# Side-chain substitutions in a minibinder against a DUF4259 protein

The target was a DUF4259 domain-containing protein from Actinomycetes, possibly a single domain of the full protein. Its site comprised two helical stretches and adjoining loops, with a hydrophobic patch bordered by charged residues.

Target sequence: MSTEAAALALQHRALLWSIGEIRATDVVTSACDALVAGLDSPALRTLAACTRAEADNDILELLPPALNELGLEPFYPGIAGKEAEARALAAWMLADELTPRELAFRIHRRFGHELPLAERLAELDDEYDMLEYGDGAAAQVDADVLAEALRLAQHPRVTPEPTDPLTCSTRVDSSCLE

Starting minibinder, 67 residues: SPAATKYFAEFTEFLNDFGPSVETKRAGIQSFVRSLEKLDKAGASEADIKAAFEKAVADVKETVANQ

Structure prediction before any mutation:
């Protein structure tokens, strides 16, 4: 696994933890995998060293420094944060840890139809519901969900040095729109 | 600490050169970082950190030798 892929995997696990989908120990495992991949920082080592109890108690304090030292933001506010969460869920399914139906359900439950990036996934959850009232092509709905998840993952924006916390202030115009 | 960062980098270079399984790398990495965290909290000397590094290397070699 590349160092870039390992860092994004940790960020995805952090996002999944923050929305209640995985446990703190799953994030610690991802931190260990990041170290194996060749990433290193003092905060990443501290996070990776956690026991189960330490993870459950301390992860909220430990996770932001670990991500920041890797050049990643722990959480984005507003719609950018919701888009990051949707991309993390899609990546989770693409890693065979969710079924396509589970992805569509979680997207629809969490965002409704309020997140344009994930709108098609929310619609596909409705298509799964229609299958339950009749005989249908679950395999076709699965294929459509897979296609959407791949679209979300095809061009993950590796943020080129934006000042996201500062670009939401009055000091910096437009640079974060890229 | 600076000593912990130095010997962690040397440990990862050892793992890449020695080439054990992913599972052995993961177990070795977590065991060593737990040792480093304890030693740093205790204010341990660079000599103590070096000894922990040498033990971590030896433990990985022993694990592979038993396969």
């Amino acid at each position: 696994m590349s160092t870039e892929a390992a860092a994004l995997a940790l960020q995805h696990r952090a996002l999944l933890w923050s929305i209640g989908e995985i446990r703190a120990t799953d994030v610690v495992t991802s931190a260990c995998d990041a170290l194996v991949a060749g990433l290193d920082s003092p905060a990443l080592r501290t996070l990776a060293a956690c026991t189960r109890a330490e993870a459950d108690n301390d992860i909220l304090e430990l996770l932001p420094p670990a991500l920041n030292e890797l050049g990643l933001e722990p959480f984005y506010p507003g719609i950018a944060g919701k888009e990051a969460e949707a991309r993390a869920l899609a990546a989770w399914m693409l890693a065979d840890e969710l079924t396509p139906r589970e992805l569509a359900f979680r997207i629809h439950r969490r965002f409704g139809h309020e997140l344009p990036l994930a709108e098609r996934l929310a619609e596909l959850d409705d298509e799964y519901d229609m299958l339950e009232y009749g005989d249908g092509a679950a395999a076709q709905v699965d294929a459509d969900v897979l296609a959407e998840a791949l679209r979300l993952a095809q061009h993950p924006r590796v943020t080129p040095e934006p000042t996201d916390p500062l670009t939401c202030s009055t000091r910096v115009d437009s640079s974060c729109l890229e | 600490s600076p000593a912990a960062t130095k010997y962690f980098a040397e440990f990862t270079e050892f793992l890449n050169d020695f080439g054990p399984s992913v599972e052995t790398k993961r177990a070795g990495i977590q065991s060593f970082v737990r040792s480093l965290e304890k030693l740093d909290k205790a204010g341990a000397s660079e000599a103590d950190i070096k000894a922990a590094f040498e033990k971590a290397v030896a433990d990985v070699k022993e694990t592979v030798a038993n396969q």

All structures and outcomes here were predicted computationally rather than measured, and real binding may differ.

In the starting design, binder helix 2 lay across target C32, L35, V36, A48 and A49, while helix 1 reached target L35, D40 and R45. Every substitution was in the binder, and each mutant was built on the running best, initially the starting design.

## Both binder helices across the site

The first mutant was A4G/V33R/E37K. Binder A4 had grazed target R45, V33 had rested against target R45, A48 and A49, and E37 had touched target A49 and hydrogen-bonded to T46. Predicted binding was greatly diminished. No reliable bound arrangement emerged. Two new positive side chains near target R45 may have been repelled, although glycine could also have loosened helix 1.

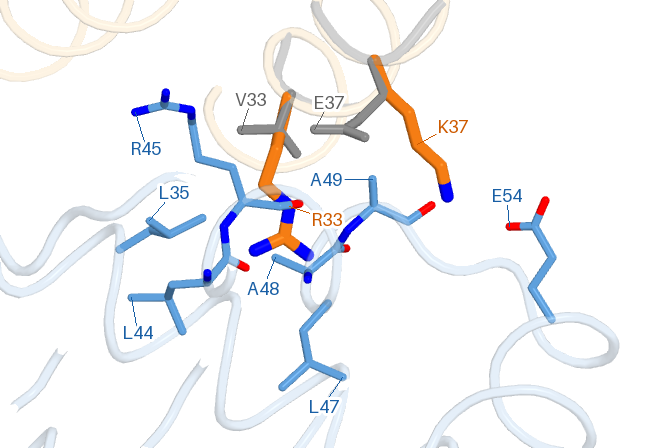
V33R and E37K overlaid on the earlier pose near target R45, A48 and A49, with old side chains gray, new ones orange and target residues blue. Here and below, any dashes link polar atoms that lie close in one sampled model; the description keeps to bonds found in a majority of the models.

F8Y/K25M/Q30F altered binder F8, which lay against target L35, D40 and R45; K25, which touched target V36; and Q30, which met target C32 and hydrogen-bonded to the A48 backbone. For this binder, the combination was predicted to hinder binding severely. The complex could not be modelled with confidence. Phenylalanine cannot make glutamine's side-chain hydrogen bond, which was one possible cost among several.

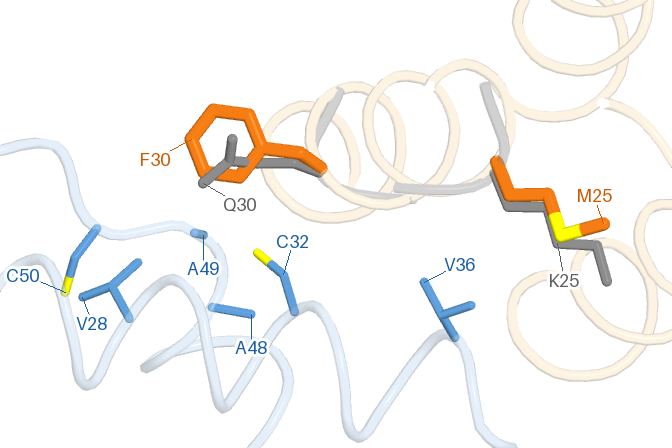
Q30F and K25M overlaid on the earlier pose beside target C32, V36 and A48.

F8Y/Q30R again changed the ring beside target L35 and the amide bonded to target A48. In the prediction, it looked like a much worse binder than the running best. Its placement was uncertain. The added hydroxyl or the longer arginine may have fitted poorly, but their effects could not be separated.

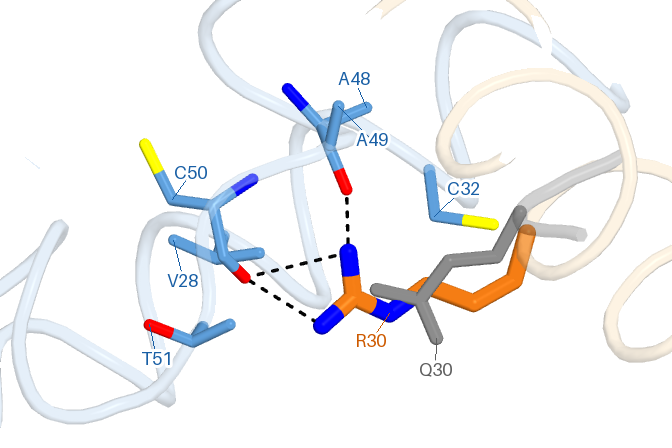
Q30R with target C32, A48, A49 and C50.

## Helix 2 around target V36

I29V trimmed one carbon from a side chain seated on target L35 and V36. It rendered the binder more potent in the prediction and was carried forward. Valine kept both contacts, and binder R26 gained packing against target T29. The smaller residue may have let the helix settle differently among the neighbours it had at this stage.

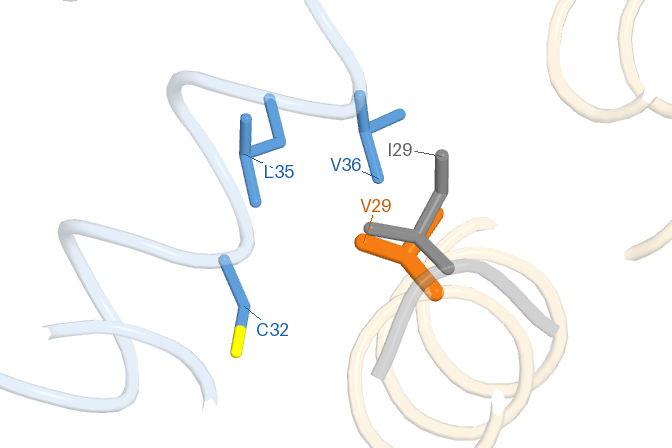
I29V beside target C32, L35 and V36.

K25V replaced the lysine lying against target V36. Computed affinity was far lower than for the running best. Valine still touched V36, so the contacts did not explain the drop. Its weaker preference for helices may have contributed.

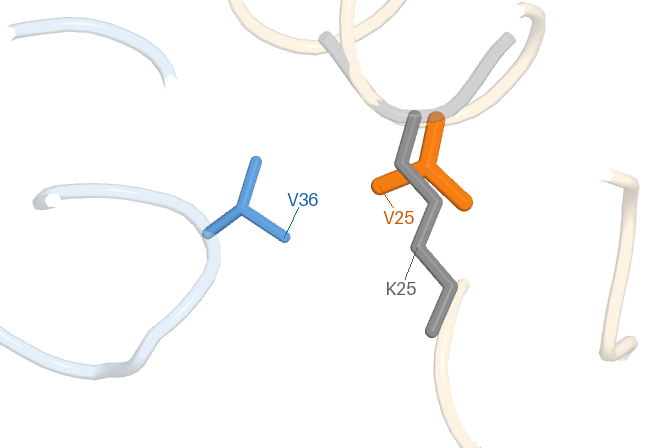
K25V next to target V36.

In R26Q/E37D, the original R26 had touched target T29 and formed a salt bridge with D33, while E37 had touched target A49 and hydrogen-bonded to T46. The mutant was expected to bind much less strongly. Binder Q26 hydrogen-bonded to target D33 and touched V36, and binder D37 retained only target A49. Losing the charge pair, the reach to target T46, or both could have been responsible.

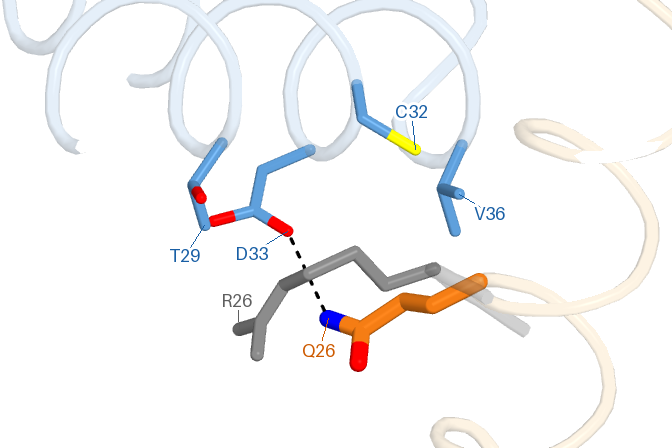
R26Q among target T29, C32, D33 and V36.

## The target backbone from A48 to C50

T5S/Q30K/K61L was examined next. Binder T5 had hydrogen-bonded to target R45, Q30 had engaged target C32 and the A48 backbone, and K61 on helix 3 had made no lasting contact. Modelled binding was sharply diminished. Binder S5 kept its bond, L61 stayed off the target, and K30 bonded to the backbone of target C50 instead of A48. Binder R34 lost its own bond to C50 and paired with target E54, suggesting that the lysine had disturbed it.

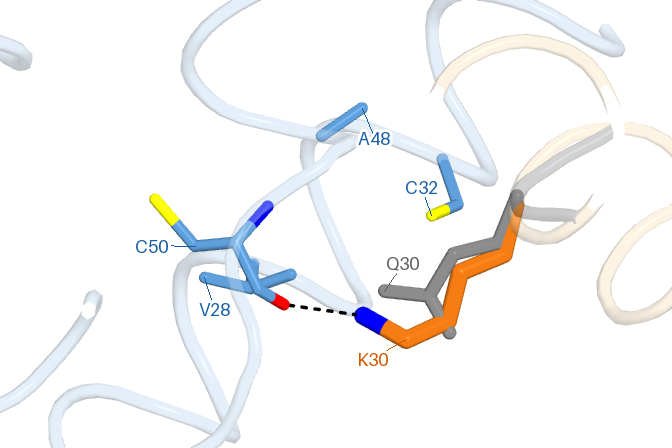
Q30K with target V28, C32, A48 and C50.

F8R/Q30R/R34M changed the ring on target L35 and D40, the glutamine bonded to target A48, and the arginine bonded to the backbone of target A49 and C50. The set was predicted to hinder binding heavily. No dependable pose was found. Methionine could not replace arginine's hydrogen bonds, and binder R8 brought charge near a hydrophobic patch, either of which might have mattered.

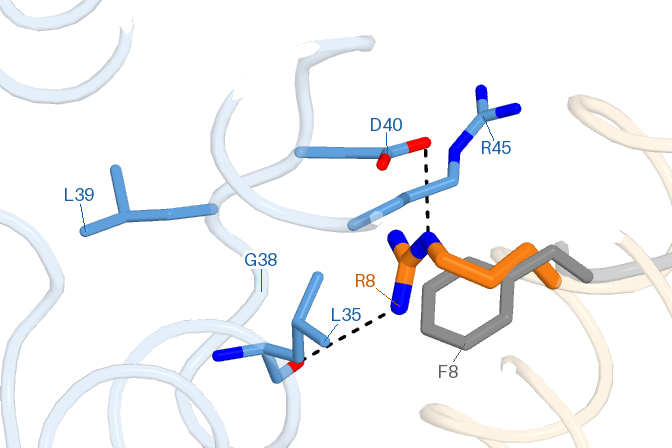
F8R near target L35, D40 and R45.

Q30K alone isolated the position that touched target C32 and the A48 backbone. It looked like a far worse binder than the running best in the prediction. Lysine kept those contacts and added a bond to the target C50 backbone. Binder R34 again exchanged its C50 bond for a salt bridge to target E54, and also lost its packing on target A49. A positive charge one helical turn from R34 probably cost more than the extra hydrogen bond returned.

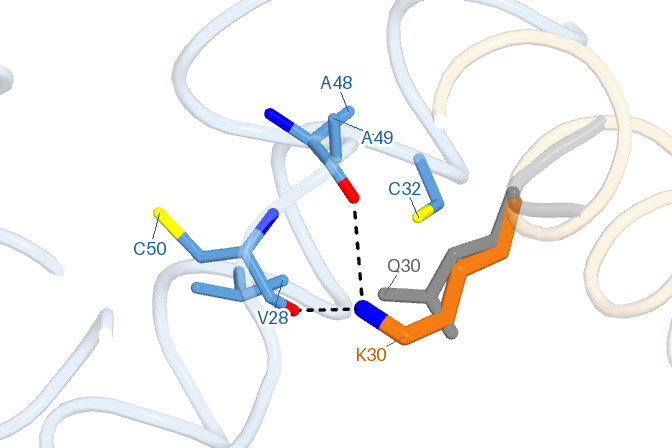
Q30K beside target C32, A48, A49 and C50.

## The flanks of target R45

A4S/E37I replaced the alanine that brushed target R45 and the glutamate that engaged target T46 and A49. The pair raised the binder's predicted potency and joined I29V in the running best. Binder S4 hydrogen-bonded to R45 through both backbone and side chain, while I37 leaned against the same arginine.

Elsewhere, binder R26 reached target C32, Q30 bonded to the target C50 backbone, V33 shifted from target A48 and A49 to L35, and T5 lost its bond to target R45. Arginine offers a polar tip and an aliphatic stem, so a polar and a hydrophobic partner plausibly suited it, though neither substitution was tested alone.

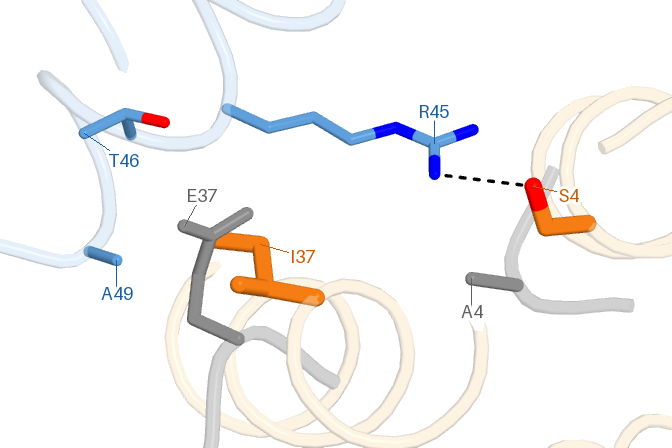
E37I and A4S around target R45, T46 and A49.

K25L/Q30Y/D40Y changed the lysine on target V36, the glutamine bonded to target A48 and C50, and the binder's own D40, which formed a salt bridge with target R45. Predicted affinity fell far below that of the running best. The binder could not be placed reliably. Bulky rings in place of two polar partners were a plausible cause.

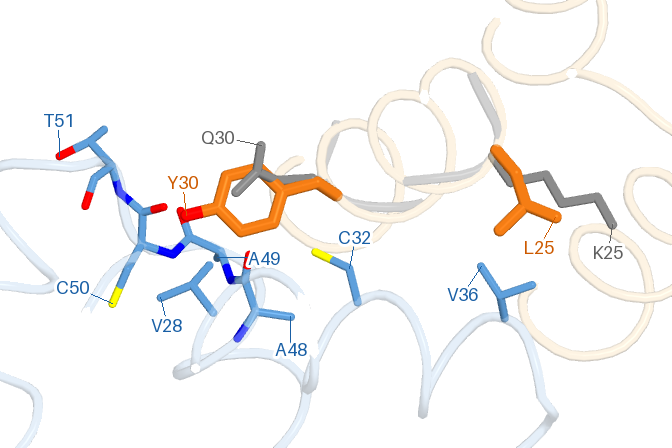
Q30Y and K25L overlaid on the earlier pose near target C32, V36, A48 and C50.

In S4Y/T5Y, the serine had hydrogen-bonded to target R45, and the threonine had only skimmed target D40 and R45. The mutant was expected to bind far less strongly. Both tyrosines lay against R45, and binder N16 bonded to the target V36 backbone. However, R45 lost its hydrogen bonds to binder position 4, its packing with I37 and its salt bridge with binder D40, while binder V33 left target L35. The rings may have crowded out the arginine's other partners.

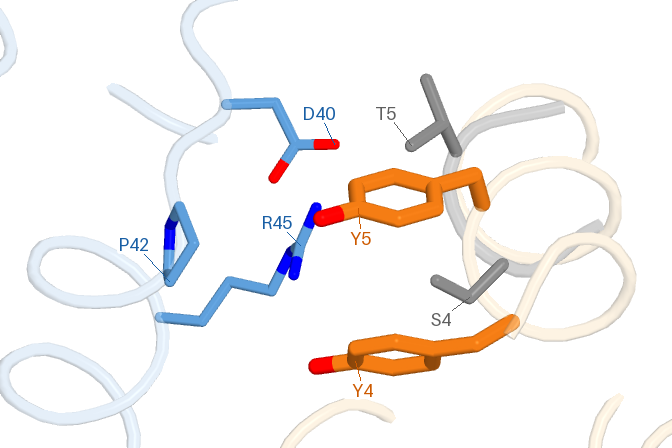
S4Y and T5Y beside target D40, P42 and R45.

## The target surface from T29 to G38

V22R/V29F/R34I was then examined. Binder V22 had grazed target D33, V29 had sat on target L35 and V36, and R34 had bonded to the backbone of target A49 and C50. Computed binding was greatly diminished. Binder R22 remained peripheral, F29 kept valine's partners, and I34 touched target A49 without hydrogen bonding. The missing bonds or the ring's bulk could have accounted for the result.

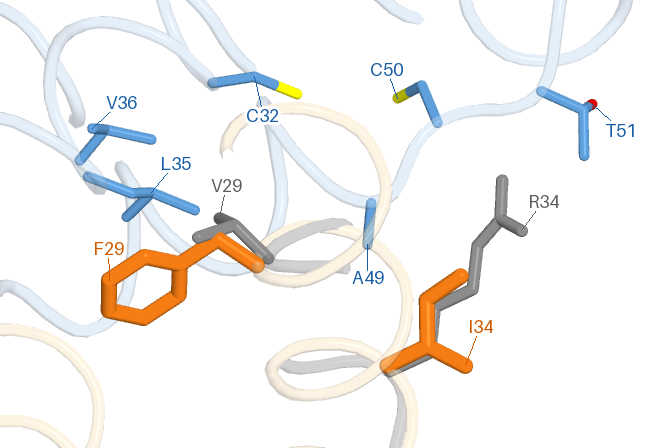
V29F and R34I with target L35, V36, A49 and C50.

R26L/V29S/R34I replaced the arginine paired with target D33, the valine on target L35 and V36, and the arginine bonded to target A49 and C50. For this binder, the changes were predicted to hinder binding badly. No trustworthy complex resulted, perhaps because two polar anchors and a hydrophobic contact were altered at once.

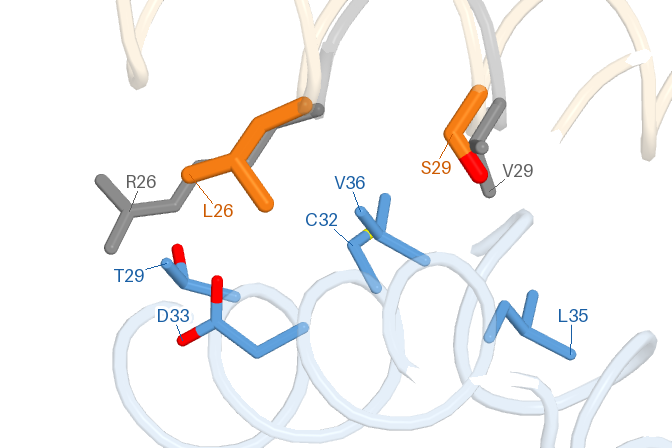
R26L and V29S near target T29, D33, L35 and V36.

V22N/R26M/I37Q changed the valine near target D33, the arginine paired with that aspartate, and the isoleucine on target R45. As modelled, it looked like a much worse binder than the running best. Binder N22 made no stable contact, M26 touched target T29 and C32 without a salt bridge, and Q37 bonded to target T46. Binder S4 also lost its bonds to target R45. New packing by binder F8 on target R45 and V33 on target A49 apparently did not compensate.

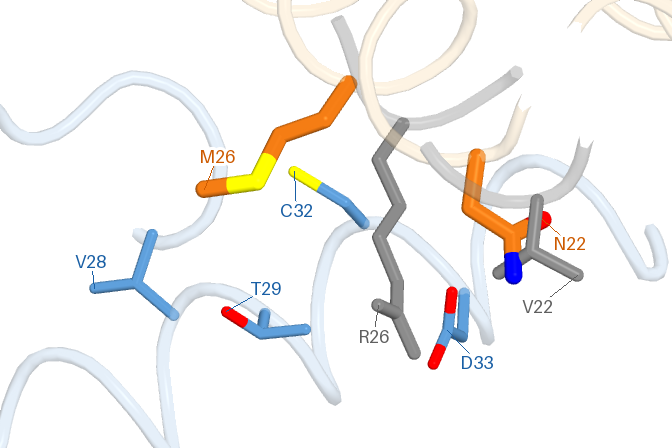
R26M and V22N beside target T29, C32 and D33.

V29D put a carboxylate where valine had rested on target L35 and V36. It rendered the binder far less potent in the prediction. The bound position was unresolved. Burying a charge against nonpolar side chains strips away its water without supplying a partner, which was the likely penalty.

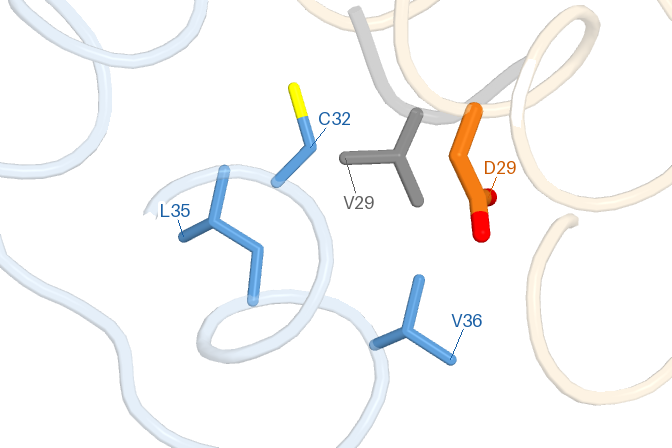
V29D with target C32, L35 and V36.

F8I/T12R/V29I replaced the ring on target L35 and D40, a threonine that scarcely reached target L35 and V36, and the valine seated on that same pair. Predicted affinity was higher than for the running best, and all three substitutions were kept. Binder I8 met target R45, R12 bonded to the target L35 backbone and lay along V36 and G38, and I29 covered target C32, L35 and V36.

Binder T5 took over from S4 in bonding to target R45, Q30 gained target A49, R34 paired with target E54, and V33 lost target L35. Arginine's reach may have usefully extended the interface, but no substitution was isolated. Isoleucine had ranked below valine at position 29 earlier, so it either suited its new neighbours or was carried by them.

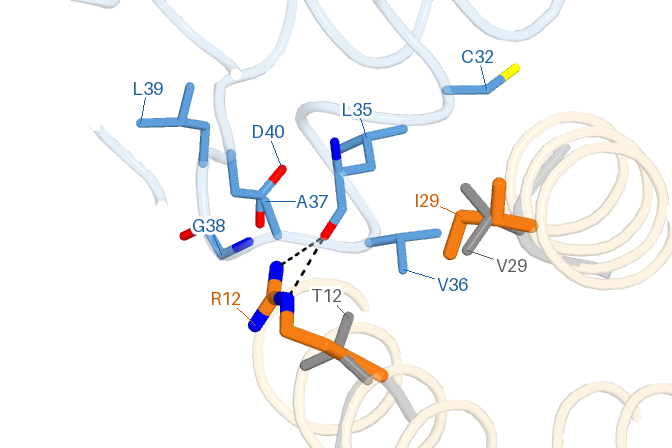
V29I and T12R among target C32, L35, V36 and G38.

## The whole interface

The best design overall carried A4S/F8I/T12R/E37I and was predicted to bind far better than the start.

Final sequence: SPASTKYIAEFREFLNDFGPSVETKRAGIQSFVRSLIKLDKAGASEADIKAAFEKAVADVKETVANQ

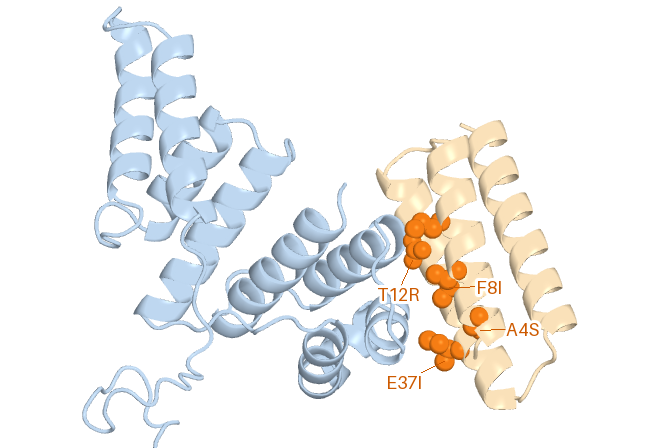
The final complex, with the target pale blue, the binder pale orange and side chains differing from the start as orange spheres.

The predictions favored a compact hydrophobic centre on binder helix 2: valine or isoleucine at position 29 against target L35 and V36, with binder V33 and I37 against target R45. Around it, they favored keeping K25 on target V36, R26 paired with target D33, and Q30 and R34 bonded to the target backbone from A48 to C50. On helix 1, they favored small hydroxyl residues at positions 4 and 5 near target R45, together with I8 and a long hydrogen-bond donor, R12, although these were assessed only in combinations.

The clearest choices to avoid were aspartate at binder position 29, lysine at 30 and valine at 25. With less certainty about individual causes, the predictions also disfavored aromatic rings at positions 4, 5, 29 and 30, added positive charge beside target R45, and removal of binder R26 or R34.